Side-chain substitutions in a minibinder against an Actinoplanes GyrI-like protein

The target was the GyrI-like small molecule binding domain-containing protein from Actinoplanes.

Target sequence: MTTARGHLAAITSRPMLIAVPRHHVLVVDGTGERDGARFRAAAKALYTASAAVRRALGASYSLPPPEGVWPDIGSAWRWQLMMRQPPQVTADLVARVVAGDLGVRWESHPETLCAQALHVGPYREVRTTVNRMLTHVGKLGYDVAEGHHEIYLSNPQRTAPAKLKTVVRYRVRCRRN

Starting minibinder sequence: ELSEEQLIKIAEQLIKQNMEEEAMSVIGFLARHFPEGIEEVFKQLIEIAKKYGNPSLAKKIKKELKKYRKR

Co-folded model of the target and the binder:
């Protein structure tokens, strides 16, 4: 049984470079406020789709934590929500099982070199963790690419803000040629 | 996105700064994405690890290289 957390084995608050392995996700695109109505509806659609796929496989793996991606530097308006899937979840399975009107699609993401750090605390303070990551990557002579990525390890409805755990991740890029 | 040359430079800096876990992540990424000529790259990185005082890391890089020599 594969857990959604296997790819997160070396999670620490210290910023680190890691190779994120190739994987599959279910994705919903959206716009609007973080944690607004559209954001919450997208999360619900992802859980519904992920549960349907697991049921169709006859499997019992734990559903993965949701992930948010903000692809535009300096803007939080456009976002994607994602849930990582085990390898047996294929595009064909999703097409057969997941209702088309949910707005959920399957994607395969390639292996990518990233900077990553665990943020412990309120979501509004995530910038302090991002700044530590930028410092780490900058000391190596590199920068981060667009696409602010968060992985929500804690349920905010059941976890005090000071104890929330969020993985923050960016792809690494050349600062200058 | 990152070239082989850029990844080698990242790996070298991580080795010089004794950041073993990160170095091995980048080295594995290098080997998987740029397999042609990887033996020479690993040789270079092993020498840097020995020079900057981490023979344990040099040994780990040697062990990783064995995974790719079967080809």
């Amino acid at each position: 049984m594969t857990t959604a957390r296997g790819h997160l084995a070396a999670i620490t608050s210290r910023p680190m470079l890691i190779a994120v392995p190739r994987h599959h996700v279910l994705v919903v695109d959206g716009t609007g406020e973080r944690d607004g109505a559209r954001f919450r509806a997208a999360a619900k659609a992802l859980y519904t789709a992920s549960a349907a796929v697991r049921r169709a496989l006859g499997a019992s793996y734990s559903l993965p934590p949701p992930e948010g991606v903000w692809p535009d530097i300096g803007s939080a308006w456009r976002w994607q929500l994602m849930m990582r899937q085990p390898p047996q979840v294929t595009a064909d399975l999703v097409a057969r099982v997941v209702a088309g009107d949910l707005g959920v699609r399957w994607e395969s993401h390639p292996e990518t070199l990233c900077a990553q750090a665990l943020h412990v605390g309120p979501y509004r303070e995530v910038r302090t963790t991002v700044n530590r990551m930028l410092t780490h990557v900058g000391k190596l002579g590199y920068d981060v690419a667009e696409g602010h990525h968060e992985i929500y390890l804690s349920n905010p409805q059941r976890t005090a803000p000071a104890k929330l755990k969020t993985v923050v991740r960016y792809r690494v890029r050349c600062r200058r040629n | 996105e990152l070239s082989e040359e850029q990844l080698i430079k990242i790996a070298e800096q991580l080795i010089k700064q004794n950041m073993e876990e990160e170095a091995m992540s980048v080295i594995g990424f290098l080997a998987r994405h740029f397999p042609e000529g990887i033996e020479e790259v690993f040789k270079q990185l092993i020498e840097i690890a020995k020079k900057y005082g981490n023979p344990s890391l040099a040994k780990k890089i040697k062990k990783e290289l064995k995974k790719y020599r079967k080809r």

All structures and binding outcomes described here were predicted by computation, and only experiments could confirm them.

The first variant, Val26Ser in the binder's second helix, ranked far lower than the starting design. Valine had rested against the target's Leu17 and Leu113, whereas serine only grazed Leu113, and binder Leu2 lost contact with target Cys174. A small polar side chain probably left the two leucines poorly covered. The starting design remained the current lead.

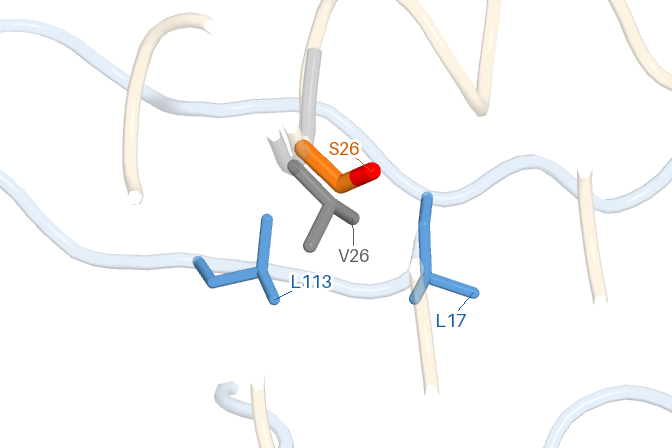
Val26Ser is shown with the old side chain in gray, the new one in orange, and target Leu17 and Leu113 in blue. Dashes in these pictures mark polar contacts in a single prediction; the description keeps to bonds found in a majority of the models.

Leu7Val, in the first helix, ranked level with the current lead and was not kept. Leucine had only brushed target Leu113, and valine made no stable target contact, suggesting a peripheral position. Elsewhere, binder Ser25 gained a hydrogen bond to the backbone of target Ala19, while some packing against target Tyr142 and Cys174 was lost.

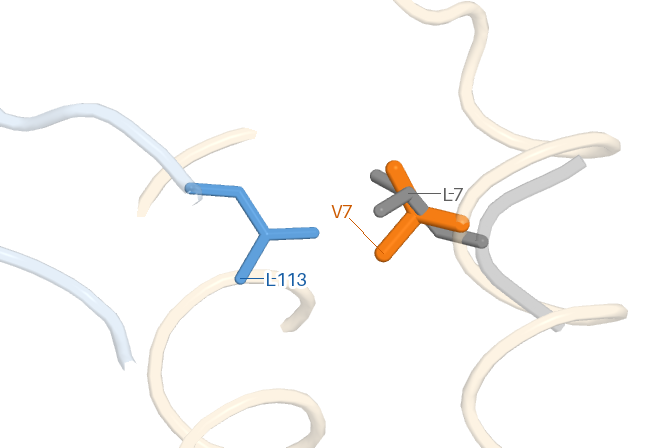
Leu7Val is shown beside target Leu113.

Gln13Ile, further along that helix, also left the ranking about unchanged and was set aside. Both side chains lay against target Leu140, so extra hydrophobicity appeared to add little.

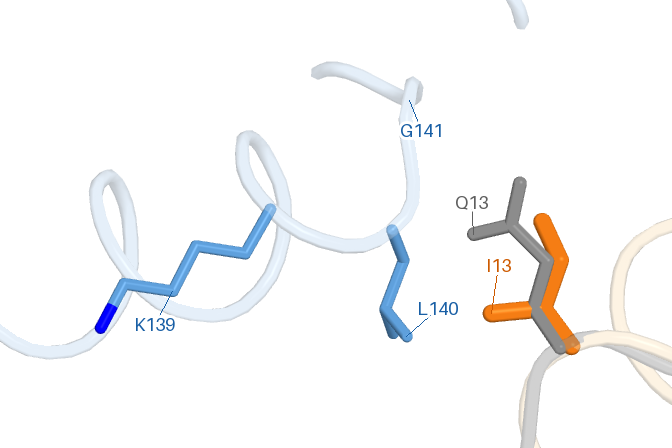
Gln13Ile is shown with target Lys139, Leu140 and Gly141.

At the same position, Gln13Tyr ranked lower. Tyrosine kept the contact with target Leu140, and binder Ser25 gained a hydrogen bond to the backbone of target Ala19. These contacts did not explain the decline.

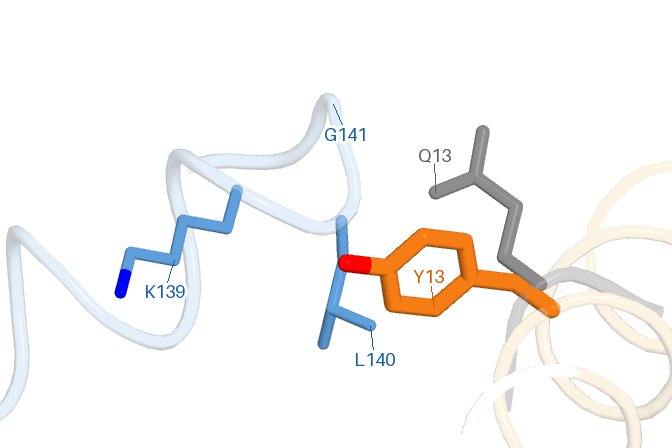
Gln13Tyr is shown with target Lys139, Leu140 and Gly141.

With Arg32Leu, in the second helix, the design ranked far lower. Arginine had formed a salt bridge with target Glu111, and the variant could not be placed reliably on the target. Leucine, being shorter and uncharged, presumably offered the carboxylate nothing in exchange.

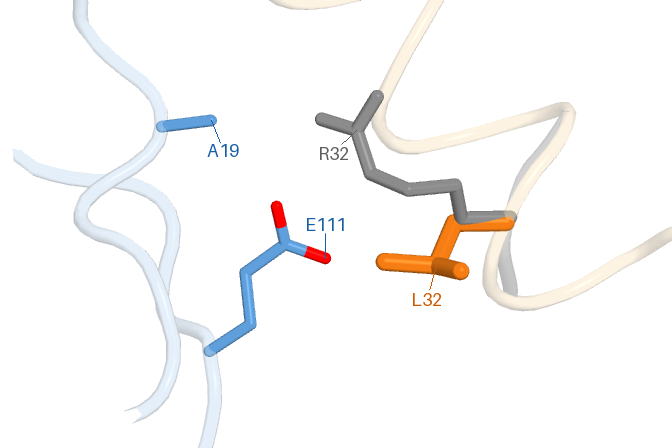
Arg32Leu is overlaid on the earlier design's pose, near target Ala19 and Glu111.

Val26Thr ranked far lower and yielded no dependable binding arrangement. Threonine has nearly the shape of valine but carries a hydroxyl in place of a methyl group. Taken with the serine result, this suggested that polarity, even without a loss of size, was poorly tolerated against target Leu17 and Leu113.

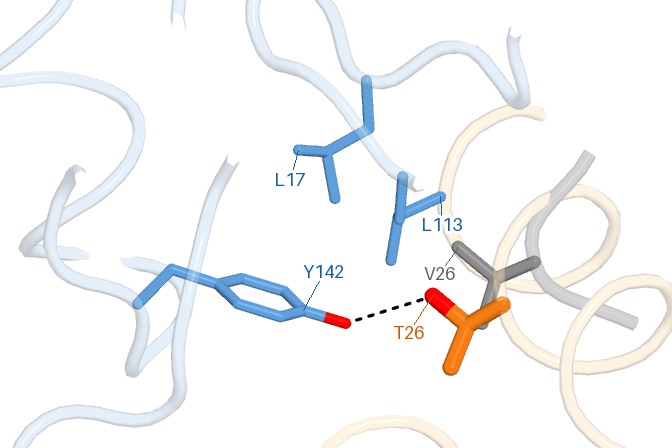
Val26Thr is shown with target Leu17, Leu113 and Tyr142.

The substitution Glu22Tyr, early in the second helix, ranked far lower. Glutamate had formed a salt bridge with target Arg14, lain against Met16, and made hydrogen bonds to the target's His136 and Leu17 backbone. No convincing complex emerged with tyrosine, whose bulky neutral ring probably could not serve these polar partners together.

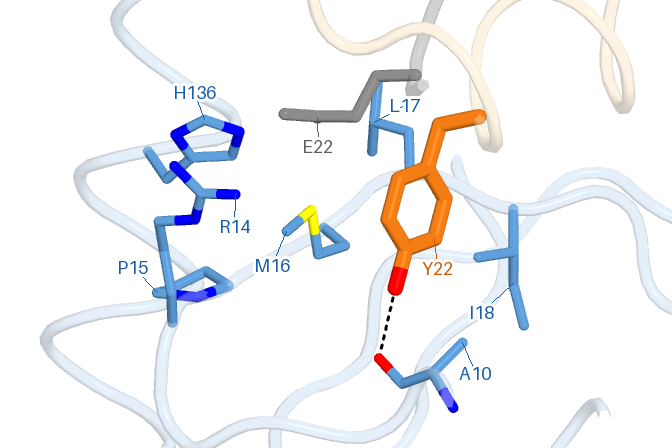
Glu22Tyr is shown among target residues including Arg14, Met16, Leu17 and His136.

Leu14Gln, in the first helix, ranked far lower as well. Leucine's contact with target Leu140 gave way to a hydrogen bond from glutamine to the backbone of target Leu17. Binder Glu22 lost its own bonds to that backbone and to target His136, and binder Glu21 lost contact with target Met16, although Ser25 gained a bond to the target's Ala19 backbone. The new hydrogen bonds apparently did not repay the lost nonpolar contact and the disturbance around Glu22.

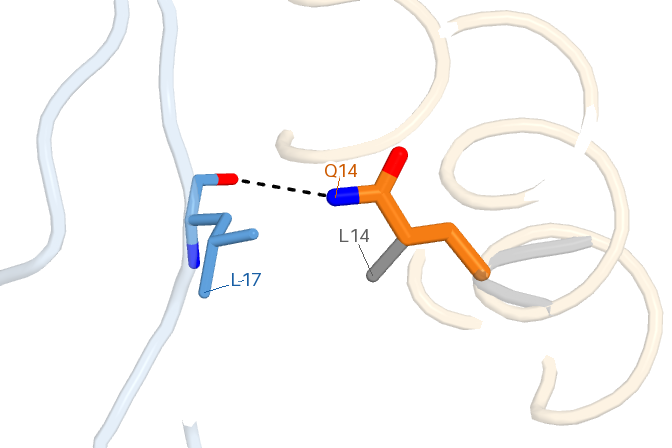
Leu14Gln is shown beside target Leu17, with the old binder overlaid on the new pose.

In the binder's N-terminal loop, Leu2Phe ranked lower. Phenylalanine retained leucine's contacts with target Tyr142, Val172, Arg173 and Cys174 and added Leu113, while binder Glu22 gained contact with target Leu17. However, binder Gln6 lost its backbone hydrogen bond and packing with target Tyr142, and binder Met19 parted from target His136. The larger ring may have fitted only by shifting other parts of the binder.

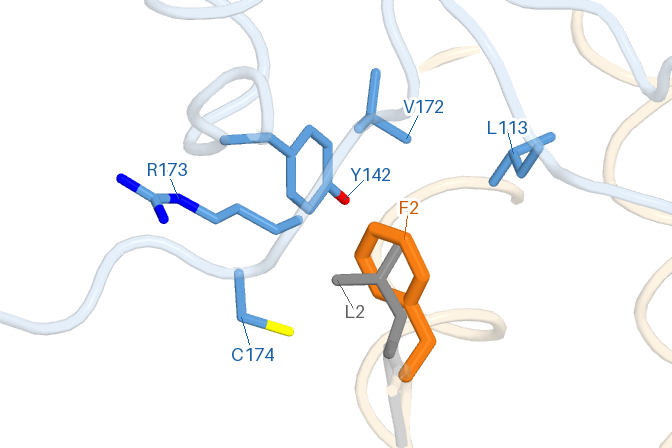
Leu2Phe is shown with target Leu113, Tyr142, Val172, Arg173 and Cys174.

The charge reversal Glu22Lys ranked far lower, leaving the binder without a well-defined position. Lysine would bring a positive charge toward target Arg14 and could not accept hydrogen bonds as glutamate does, which plausibly accounted for the result.

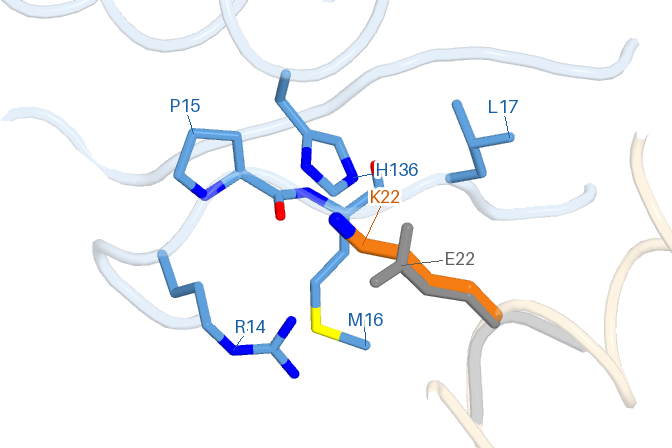
Glu22Lys is overlaid on the earlier design's pose, near target Arg14, Met16, Leu17 and His136.

Leu14Phe likewise ranked far lower, and no reliable complex was predicted. The ring preserved hydrophobicity but may have been too bulky for the space leucine had occupied beside target Leu140. Given the glutamine result, both shape and nonpolar character seemed to matter here.

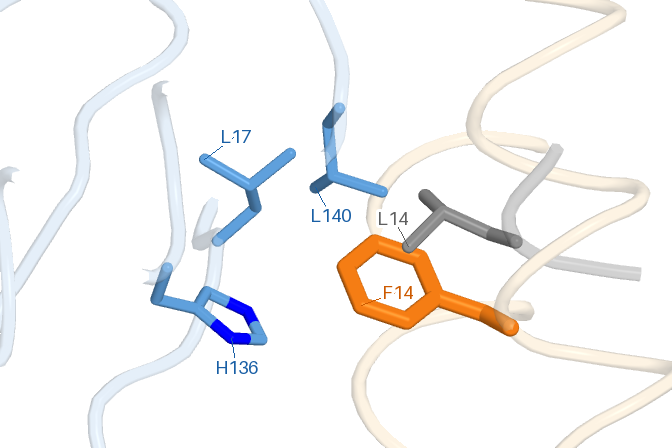
Leu14Phe is shown with target Leu17, His136 and Leu140.

Ser25Gln, in the second helix, ranked higher. Serine had only skimmed the target strand at Leu17, Ile18 and Ala19, whereas glutamine lay against Ile18 and hydrogen-bonded to the Ala19 backbone. Binder Leu2 lost contact with target Cys174. Serine had bonded to the same backbone in earlier variants that brought no gain, so glutamine's longer reach and added packing may have been what counted. This variant became the current lead.

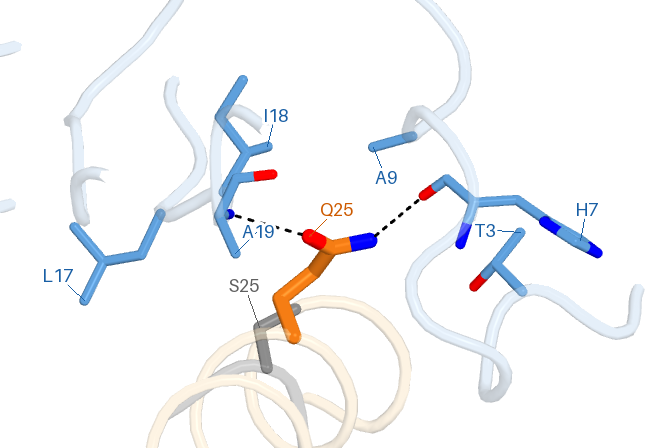
Ser25Gln is shown among target residues including Leu17, Ile18 and Ala19.

Made on this new background, Glu22Phe ranked far lower and gave no trustworthy placement. Phenylalanine could supply neither the salt bridge to target Arg14 nor the hydrogen bonds to Leu17 and His136. As with tyrosine and lysine, loss of the carboxylate was the likely cause.

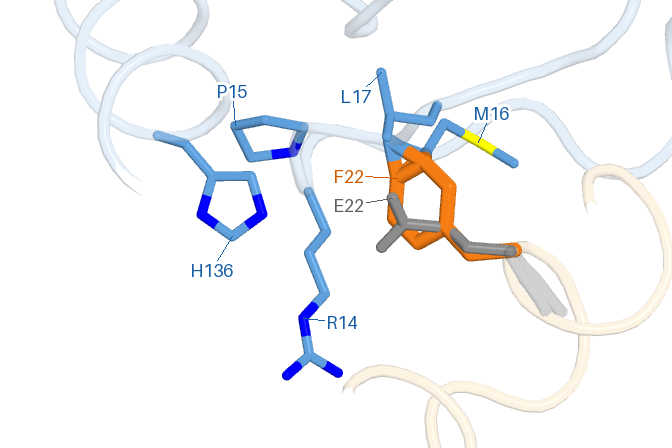
Glu22Phe is shown with target Arg14, Pro15, Met16, Leu17 and His136.

Gln6Asp, in the first helix, ranked higher than the current lead. Glutamine had touched target Tyr142 and Cys174, bonding to Tyr142 through its own backbone. Aspartate gave up Cys174 but stayed against Tyr142 and hydrogen-bonded to it through the side chain. The short carboxylate may have been better placed to meet the tyrosine hydroxyl. The current lead now carried both Gln6Asp and Ser25Gln.

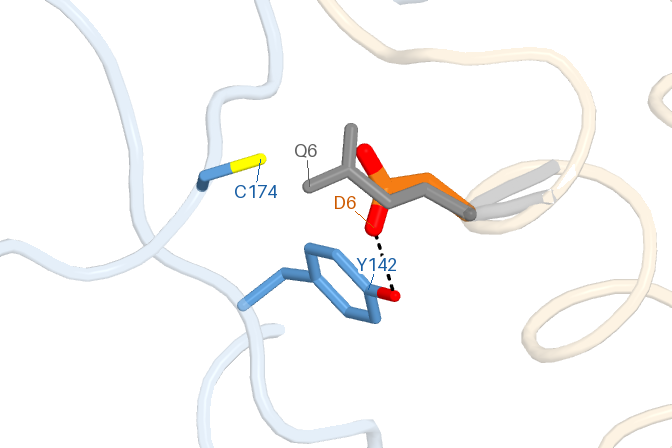
Gln6Asp is shown with target Tyr142 and Cys174.

When Leu2Phe was repeated on this lead, it ranked far lower. Leucine already reached target Leu113, Tyr142, Val172 and Arg173, and the ring added only Cys174. Meanwhile, binder Asp6 lost its hydrogen bond and packing with target Tyr142, and binder Val26 lost target Leu113. On both backgrounds, enlarging position 2 separated position 6 from Tyr142, a plausible source of the penalty.

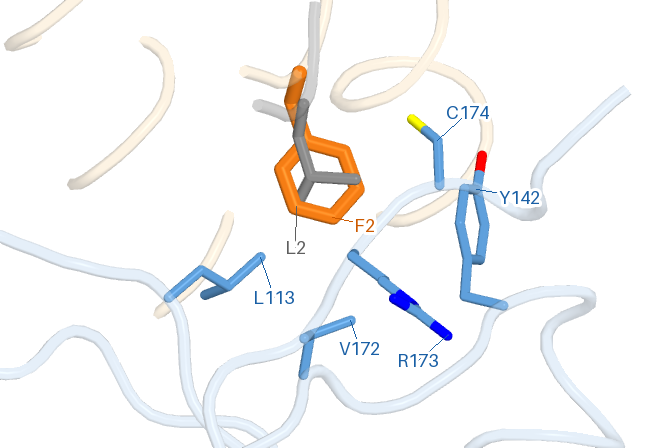
Leu2Phe is shown against target Leu113, Tyr142, Val172, Arg173 and Cys174.

Ile10Leu, in the first helix, ranked about the same and was not retained. Isoleucine had touched target Tyr142, and leucine additionally reached Leu17 and Leu140. Other binder residues gained contacts with target Cys174 and Leu17, but Asp6 lost its hold on target Tyr142 and Val26 lost target Leu17. The gains and losses seemed to cancel.

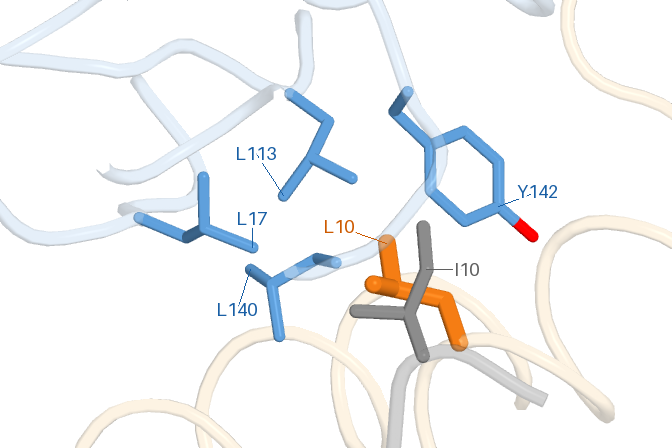
Ile10Leu is shown with target Leu17, Leu113, Leu140 and Tyr142.

Gln13Lys made no appreciable difference to the ranking, and the lead stood. Glutamine in this lead both touched target Leu140 and hydrogen-bonded to its backbone. Lysine, another flexible side chain ending in a hydrogen-bond donor, reproduced both interactions.

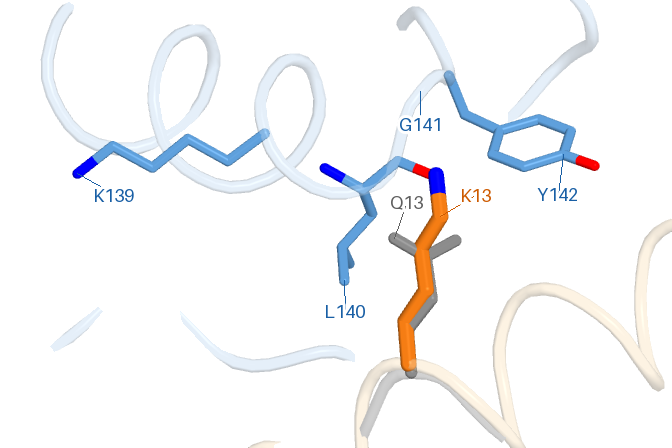
Gln13Lys is shown with target Lys139, Leu140, Gly141 and Tyr142.

The Arg32Tyr variant ranked far lower. Arginine had lain along target Glu111 and paired with its charge, whereas tyrosine left the binder's placement uncertain. Since neither leucine nor tyrosine could stand in, the positive charge was probably the important feature.

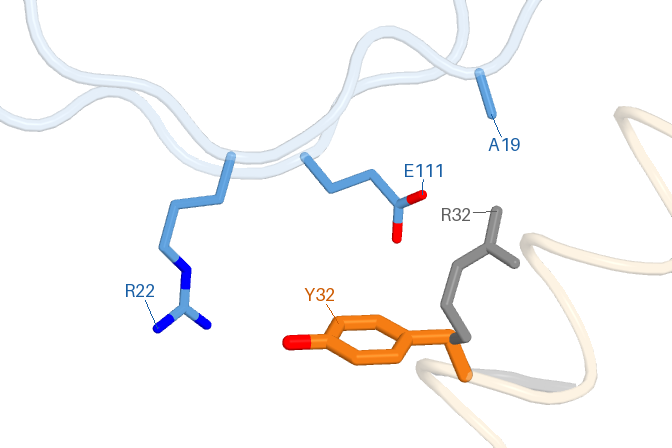
Arg32Tyr is overlaid on the earlier design's pose, near target Ala19, Arg22 and Glu111.

The best design overall therefore combined Ser25Gln and Gln6Asp. It ranked far higher than the starting design, and its interface was predicted with confidence.

Final sequence: ELSEEDLIKIAEQLIKQNMEEEAMQVIGFLARHFPEGIEEVFKQLIEIAKKYGNPSLAKKIKKELKKYRKR

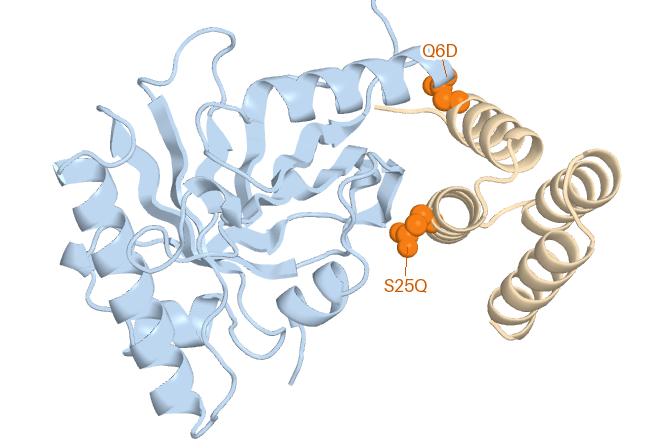
The final complex is shown with the target in pale blue, the binder in pale orange, and binder Asp6 and Gln25 as orange spheres.

Against this target, the predictions favored a nonpolar center flanked by matched charges. On the binder's second helix, this meant a carboxylate at position 22 for target Arg14, His136 and the Leu17 backbone, valine at 26 for target Leu17 and Leu113, and arginine at 32 for target Glu111. Glutamine was preferred to serine at 25, where it reached the target strand at Ile18 and Ala19. Binder Met19, Glu21, Phe29 and His33 also lined the interface, but their preferences were not tested.

Nearer the binder's N-terminus, the predictions favored leucine at positions 2 and 14 and aspartate at 6, facing the target surface around Leu140 and Tyr142. Position 7 tolerated valine, position 10 leucine, and position 13 isoleucine or lysine, though tyrosine there ranked lower. The changes to avoid were polar side chains at 14 or 26, phenylalanine at 2 or 14, and loss of the charge at 22 or 32. Extra contacts were not predicted to help when they came at the expense of the hydrogen bonds made by binder positions 6 and 22.